Target, a HEPN domain-containing protein from the TACK group: MADPYVEVLRRRSLGFLDNAKDSFQRGDYDLTLFHIEQFLQLYLKHLLYKKIGAYPKSHSLTLLFKEVQKVYANDALSEFYSKNLETVNLLEDVYITSRYLPREYDRELAERLLKFAEKALEVLKWPERR

Starting nanobody (VHH): QVQLVESGGGLVQAGGSLRLSCAASGFTISTSIMYWYRQAPGKEREWVAAIAGKSDRTRYADSVKGRFTISRDNAKNTVYLQMNSLKPEDTAVYYCNVSLEGRNGRVRDYWGQGTQVTVSA

This is the structural model for those sequences.
């Protein structure tokens, strides 16, 4: 039987994506981006935990993506990451500086990043490519 | 300075055994996921085994399950790969690998120089 913590991580990560959508509807675009970053961080940890029973004690999306790529031989995931490096770096910066990200994030950026998050989920939920 | 040094490779007959070592310096292996990879001539580098966490959880590629065992000695800061029941298709350069986050958040991959394993029929 699978370790129940695998499902806990998955559910928590999807909760952050829901929170991002709620924050977007309220016009809080800083929180929208923060919750998108939290979603990705925890979903990547979920994938690592599912595969190898552990994950790094790190908040770095870059590290987490690299570790996932090491244990899941998935060209689509690797291509997605390489094509979206700038977006991943932006989200990592949001996490680091979330307290001092004033009103520099507008609705258009937040909406684009929500669409990015949905695309990321579609790639990540099928980590075993054939 | 982060360094990984593999050793223990060699020529062995099919059915034989080898033990590879990866001596790490410049970081503490007990807090990282440590990997073994291999690369056969003309092929992409492929994952072989991983050891992670303080509980020493391990995972293996299907092609080596039951034959290879990854382990580590935290006091020696060294990772091992015990390879039993070797087959000619295990012939490859074996690499130790880690990804580390630096002080400014930059993530770098570190690879050892590799150690050649050759399994003759």
């Amino acid at each position: 039987m699978a370790d129940p913590y695998v499902e806990v991580l998955r559910r928590r990560s999807l909760g952050f994506l829901d929170n991002a959508k709620d924050s977007f509807q309220r016009g809080d675009y800083d929180l929208t981006l923060f919750h998108i970053e939290q979603f990705l961080q925890l979903y990547l940890k979920h994938l690592l935990y599912k595969k190898i029973g552990a994950y790094p004690k790190s908040h770095s999306l870059t590290l987490l993506f690299k570790e996932v790529q090491k244990v899941y031989a998935n060209d689509a995931l690797s291509e997605f990451y390489s094509k979206n490096l700038e977006t991943v770096n932006l989200l990592e910066d949001v996490y680091i500086t979330s307290r001092y990200l004033p009103r520099e994030y507008d609705r258009e950026l937040a909406e684009r990043l929500l669409k990015f998050a949905e695309k990321a989920l579609e790639v990540l939920k099928w980590p075993e490519r054939r | 300075q982060v360094q990984l040094v593999e050793s223990g490779g060699g020529l062995v007959q099919a059915g034989g055994s080898l033990r590879l070592s990866c001596a790490a310096s410049g970081f503490t292996i007990s807090t990282s996921i440590m990997y073994w990879y291999r690369q056969a001539p003309g092929k992409e580098r492929e994952w072989v085994a991983a050891i992670a966490g303080k509980s020493d959880r391990t995972r293996y590629a299907d092609s080596v399950k039951g034959r290879f065992t990854i382990s580590r000695d935290n006091a020696k800061n060294t990772v091992y790969l015990q390879m039993n029941s070797l087959k000619p298709e295990d012939t490859a350069v074996y690499y130790c690998n880690v990804s580390l986050e630096g002080r400014n958040g930059r993530v770098r991959d570190y690879w050892g120089q590799g150690t050649q394993v050759t399994v003759s029929a």

The site combines target helix residues, including I52, L63, K66, E67, K70 and V71, with a loop containing G53 and P56. The nanobody meets it with all three CDR loops and framework Y37, placing Y35, Y37, N97, S99 and D109 around target K70. Numbering is sequential along each chain, and all mutations are in the nanobody. The structures and outcomes here are computed rather than measured, so real binding may differ.

## Variant 1: S99I

S99I replaces a CDR3 serine that hydrogen-bonds to target K70. In the prediction, it appears to compromise binding severely. No reliable binding pose emerges. Isoleucine lacks the serine hydroxyl, and losing that bond may be costly in this particular sequence.

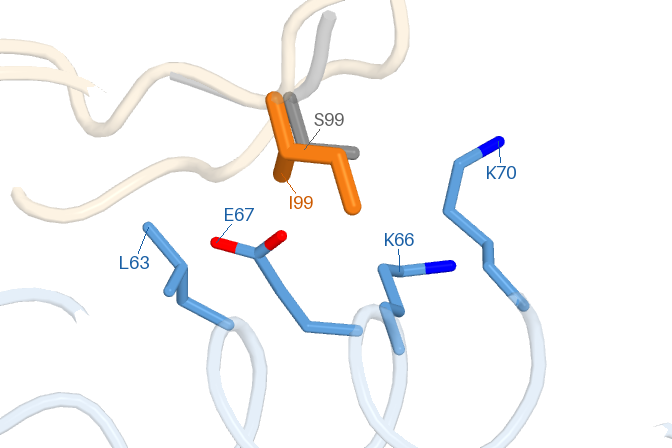
S99I beside target L63, K66, E67 and K70, with the old side chain gray, the new one orange and target residues blue. Each close-up shows one of several predicted models, with close polar atoms joined by dashes; the discussion ignores those that don't recur across predictions.

## Variant 2: S99Q

S99Q gives the same partner of target K70 a longer polar side chain. The target is expected to be bound far worse than by the running best, still the starting nanobody. The complex is too uncertain to assign contacts, but the result suggests that hydrogen-bonding ability alone is not enough here.

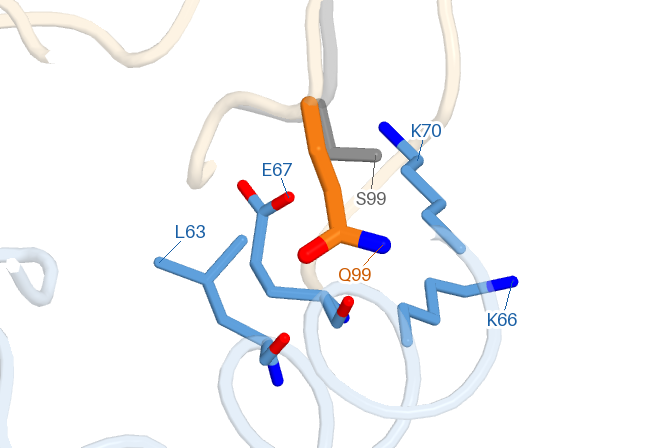
S99Q laid onto the earlier pose, near target L63, K66, E67 and K70.

## Variant 3: Y35H

Y35H changes a CDR1 tyrosine that hydrogen-bonds to target E67 and lies against K70 and V71. Predicted binding comes out stronger, and this becomes the running best.

H35 keeps the E67 bond and K70 contact. Nanobody W47 now meets target V71, and nanobody I33 reaches E67. The smaller ring may let its neighbours settle closer in this background.

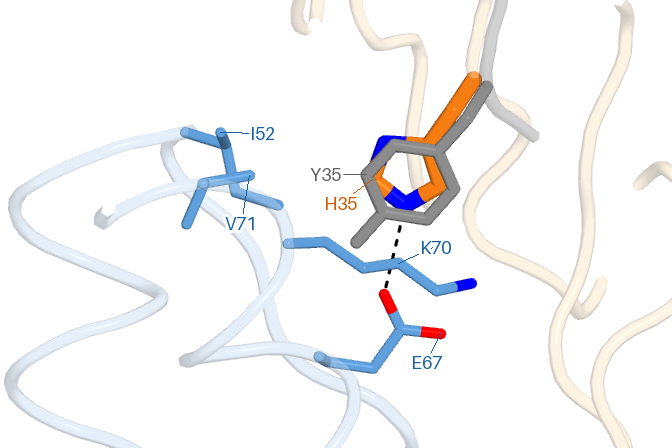
Y35H with target I52, E67, K70 and V71.

## Variant 4: I33W+S99G

I33W+S99G alters I33 in CDR1, which rests against target I52, P56 and E67, and the serine bonded to target K70. The pair appears to weaken modelled binding sharply. No dependable pose remains. Tryptophan may be too bulky, and glycine removes the hydrogen-bonding side chain, but their effects cannot be separated.

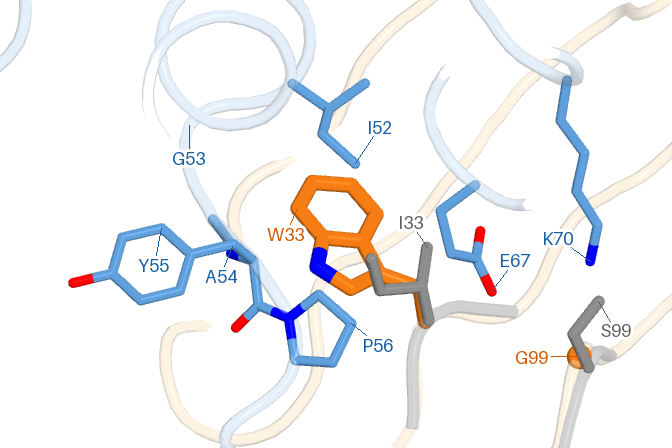
I33W+S99G laid onto the earlier pose, with target residues including I52, P56, E67 and K70.

## Variant 5: T31D+H35Y+S99I+N104D

In T31D+H35Y+S99I+N104D, the outgoing T31 and N104 have no stable target contacts. H35 bonds to target E67 and touches K70, while S99 bonds to K70. Following these mutations, the target is predicted to be bound better, and all four carry forward.

D31 lies against target K57 and forms a backbone-to-backbone hydrogen bond with it. Y35 keeps the E67 bond and K70 contact and regains V71. I99 nestles among target L63, K66, E67 and K70, plausibly using the hydrocarbon stems of the charged residues as a nonpolar surface. D104 stays unengaged. Elsewhere, nanobody I33 reaches target L48, and nanobody S55 engages target I52 and G53.

With Y35 restored, only T31D+N104D distinguishes this sequence from variant 1, so one or both make I99 workable. D31 is the likelier contributor because it touches the target.

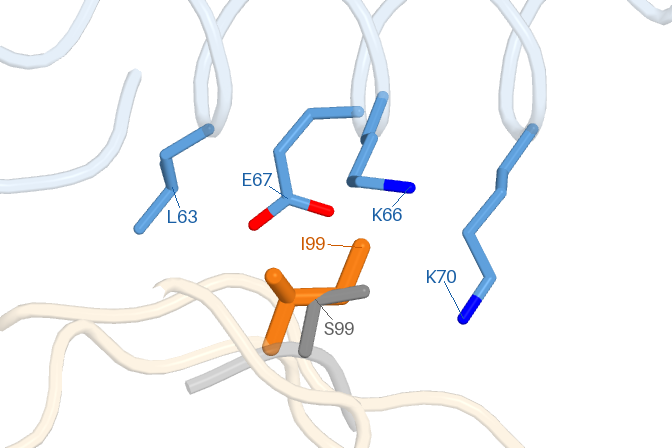
S99I among target L63, K66, E67 and K70.

## Variant 6: S55R

S55R replaces a CDR2 serine that bonds to the backbone of target I52 and touches target G53. Computed binding comes out far weaker than for the running best.

R55 finds no lasting partner. Nanobody D31 trades its backbone bond with target K57 for a salt bridge, I33 loses target L48, and R57 loses a bond to the target K50 backbone. This suggests a wider shift in how this sequence sits on the site.

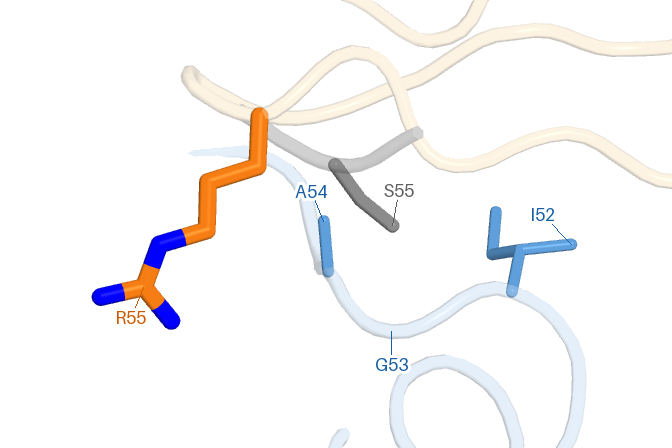
S55R near target I52, G53 and A54.

## Variant 7: A52S+I99S

A52S+I99S changes a CDR2 alanine touching target I52 and the isoleucine lying among target L63, K66, E67 and K70. The pair is predicted to compromise binding heavily, and the nanobody cannot be placed reliably. Both mutations remove nonpolar character, a possible cause, although earlier designs accommodate S99.

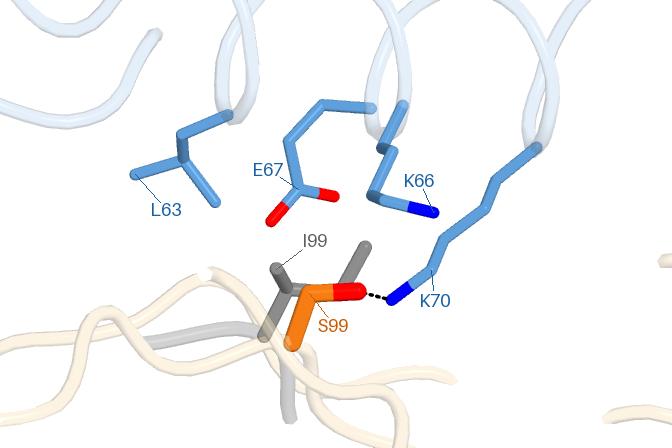
I99S with target L63, K66, E67 and K70.

## Variant 8: A52F+R57V+I99W+V107Q

A52F+R57V+I99W+V107Q spans two loops. In CDR2, A52 touches target I52, while R57 bonds to the target backbone at Y49 and K50 and lies against I52 and G53. In CDR3, I99 and V107 together cover target T62, L63, K66, E67 and K70.

The target is expected to be bound much worse than by the running best. No trustworthy pose results. The large rings may crowd the interface, though no single mutation can be blamed.

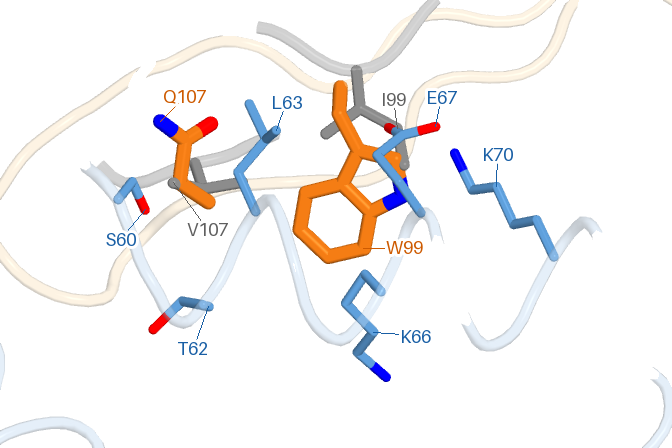
I99W and V107Q near target S60, T62, L63, K66, E67 and K70.

## Variant 9: D109E

D109E lengthens the CDR3 acid that forms a salt bridge with target K70. Modelled binding comes out weaker than for the running best.

The bridge survives, but nanobody D31 and R57 lose their bonds to the target backbone at K57 and K50, and I33 leaves target L48. Fitting an extra methylene group may nudge the nanobody enough to disturb distant contacts.

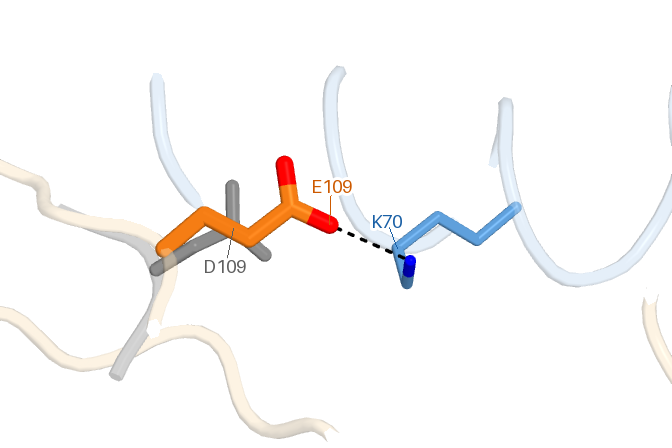
D109E beside target K70.

## Variant 10: S32N+S55R

S32N+S55R changes a CDR1 serine that grazes target P56 and the serine engaging target I52 and G53. By the prediction, the pair greatly impairs binding. The pose is uncertain, so contacts offer no explanation. S55R alone already fares poorly, and S32N does not rescue it.

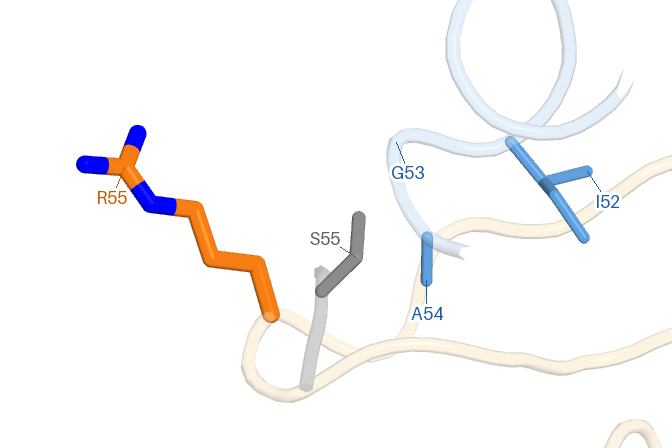
S55R with target I52, G53 and A54.

## Variant 11: S55R+L100T

S55R+L100T again replaces the serine at target I52 and G53, along with a CDR3 leucine that only brushes target L63. Following these mutations, the target is predicted to be bound better, making this the running best.

R55 has no stable contact, and T100 still just brushes L63. Nanobody I33 loses target L48, A52 loses target I52, and R57 loses its bond to target K50. Comparison with variant 6 isolates L100T as beneficial when R55 is present. The contacts do not explain why, though an effect on CDR3 shape is conceivable.

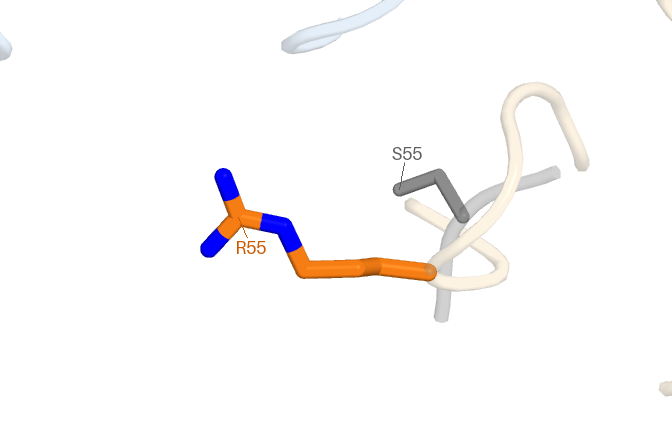
S55R with the old binder laid onto the new pose and no target residue close enough to draw.

## Variant 12: Y35D+G53L+I99R+V107Y

Y35D+G53L+I99R+V107Y alters the tyrosine engaging target E67, K70 and V71, and a CDR2 glycine skimming target A54. It also replaces I99, now against target K66, E67 and K70, and V107, against T62, L63 and K66.

Computed binding comes out far weaker than for the running best, without a credible pose. Losing the tyrosine ring and putting arginine near target lysines are both plausible causes.

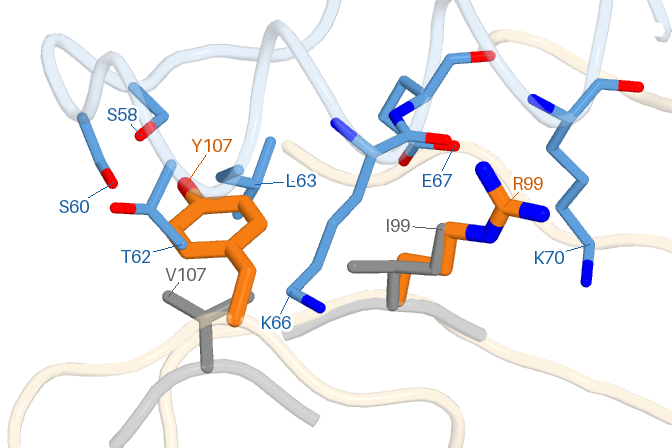
I99R and V107Y laid onto the earlier pose, with target residues including T62, L63, K66, E67 and K70.

## Variant 13: D31Y+I33Y+N97E+I99D

D31Y+I33Y+N97E+I99D changes the CDR1 residues that meet target K57, I52, P56 and E67. In CDR3, it replaces N97, which hydrogen-bonds to target K70, and I99, which rests on K66, E67 and K70.

The set appears to damage predicted binding severely, leaving the pose unresolved. The added acids might be repelled by target E67 despite the nearby lysines, and Y33 might be too large.

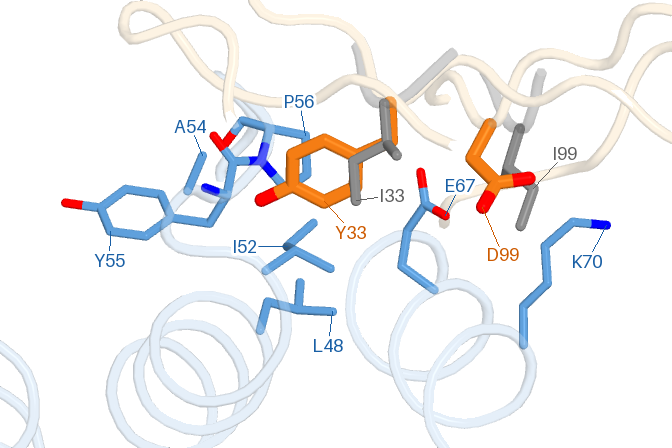
I33Y and I99D laid onto the earlier pose, with target residues including I52, P56, E67 and K70.

## Variant 14: I33H+Y35Q+G53L+R59L

I33H+Y35Q+G53L+R59L replaces the CDR1 pair covering target I52, P56, E67, K70 and V71, the glycine near target A54, and a CDR2 arginine lying against target K51 and I52. The target is expected to be bound far worse than by the running best. New contacts cannot be assigned, but more polar residues at 33 and 35 may weaken central packing.

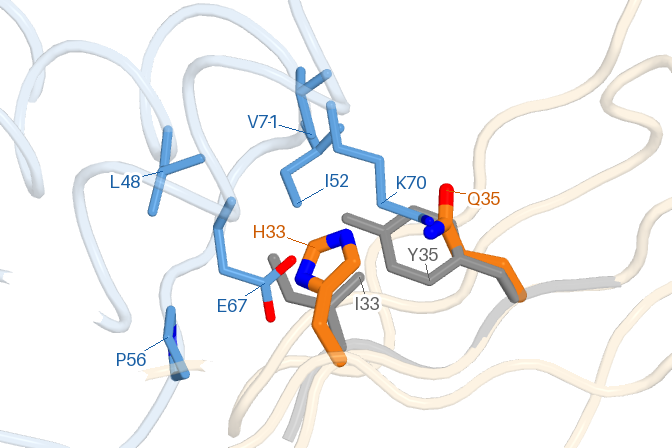
I33H and Y35Q laid onto the earlier pose, near target L48, I52, P56, E67, K70 and V71.

## Variant 15: K54P

K54P changes a CDR2 lysine with no persistent target contact. Predicted binding comes out weaker than for the running best. P54 has no such contact either, so the cause may be indirect: proline restricts the backbone and could reshape the loop.

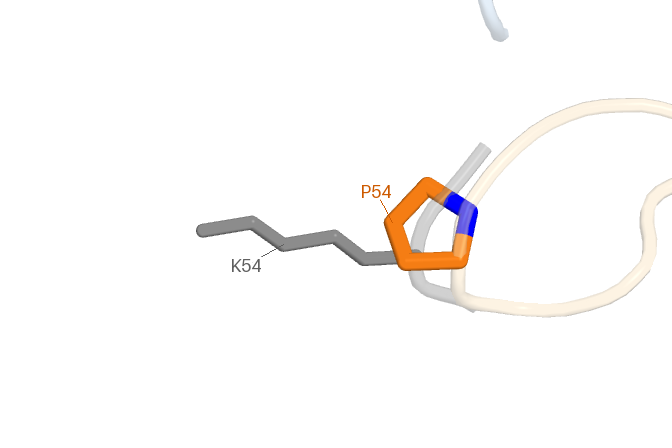
K54P, with no target residue close enough to draw.

## Variant 16: D56A

D56A removes a CDR2 acid that also lacks a stable target partner. In the model it appears neutral, and the running best is retained. A56 remains unengaged, suggesting that this side chain contributes little to the interface.

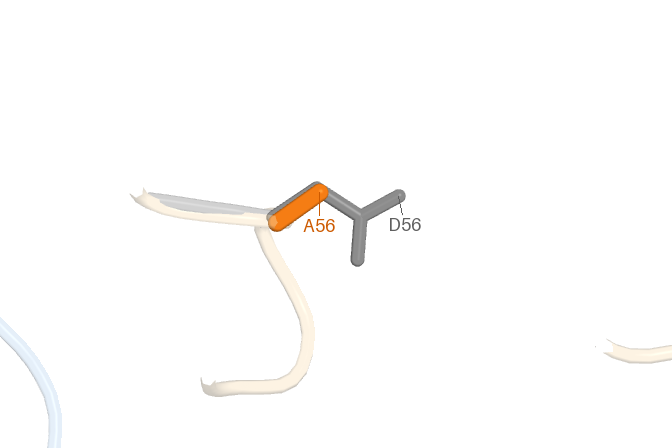
D56A, with no target residue near enough to be shown.

## Variant 17: R59E+D109K

R59E+D109K reverses two charges. Nanobody R59 lies against target I52 and the like-charged K51, while D109 forms the salt bridge with target K70.

The target is predicted to be bound far worse than by the running best, and no convincing pose forms. Replacing the bridge with repulsion between lysines probably outweighs any benefit of an acid near K51, although neither mutation is tested alone.

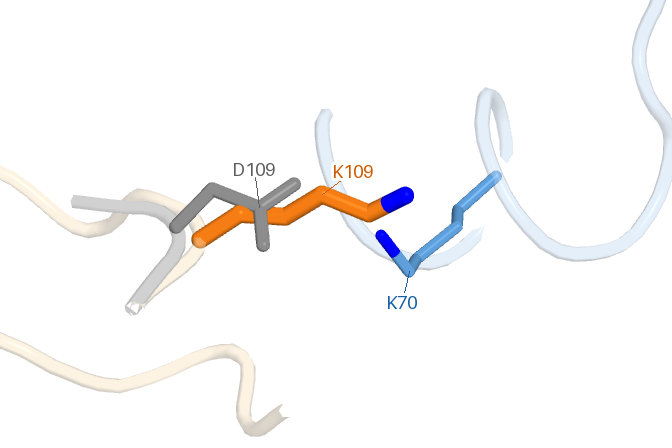
D109K laid onto the earlier pose, beside target K70.

## Variant 18: D31Y+R59M

D31Y+R59M replaces the aspartate paired with target K57 and the arginine against target K51 and I52. Computed binding comes out about equal to the running best, and neither mutation is kept.

Y31 preserves the packing and backbone bond with K57, as a bond between backbones needs no particular side chain. M59 touches K51 without the charge conflict, while nanobody R57 picks up target I52. Neither original charge seems essential, though opposing effects could cancel.

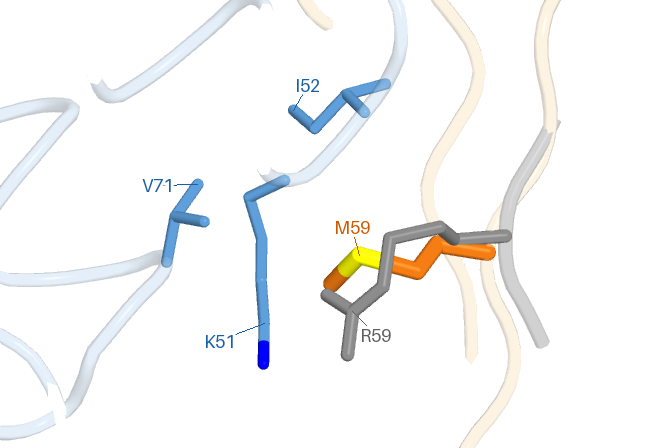
R59M near target K51, I52 and V71.

## The final design and what the target favors

The overall best is variant 11, which carries T31D+S55R+S99I+L100T+N104D. It is predicted to bind far better than the starting nanobody, with a confidently modelled interface.

Final nanobody: QVQLVESGGGLVQAGGSLRLSCAASGFTISDSIMYWYRQAPGKEREWVAAIAGKRDRTRYADSVKGRFTISRDNAKNTVYLQMNSLKPEDTAVYYCNVITEGRDGRVRDYWGQGTQVTVSA

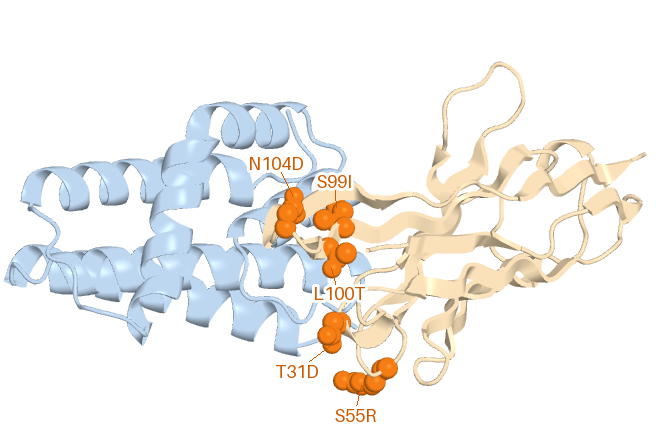
The final complex, with the target pale blue, the binder pale orange and side chains that differ from the start as orange spheres.

The predictions favor a binder that surrounds target K70, with rings at 35 and 37, a hydrogen bond from N97 and a salt bridge from 109, where aspartate is preferred to glutamate. Either tyrosine or histidine at 35 can also bond to target E67. Medium-sized aliphatic side chains supply the surrounding packing: I33 on target I52 and P56, V107 on T62, L63 and K66, and I99 on K66, E67 and K70. At the edges, position 31 pairs with the backbone of target K57 as aspartate or tyrosine, and position 59 meets target K51 as arginine or methionine.

Context matters, since I99 is favored only alongside T31D+N104D, and R55 only alongside L100T. The predictions disfavor proline at 54, as well as combinations that put bulky or charged residues at 33 and 99, remove the ring at 35, or reverse the charge facing target K70.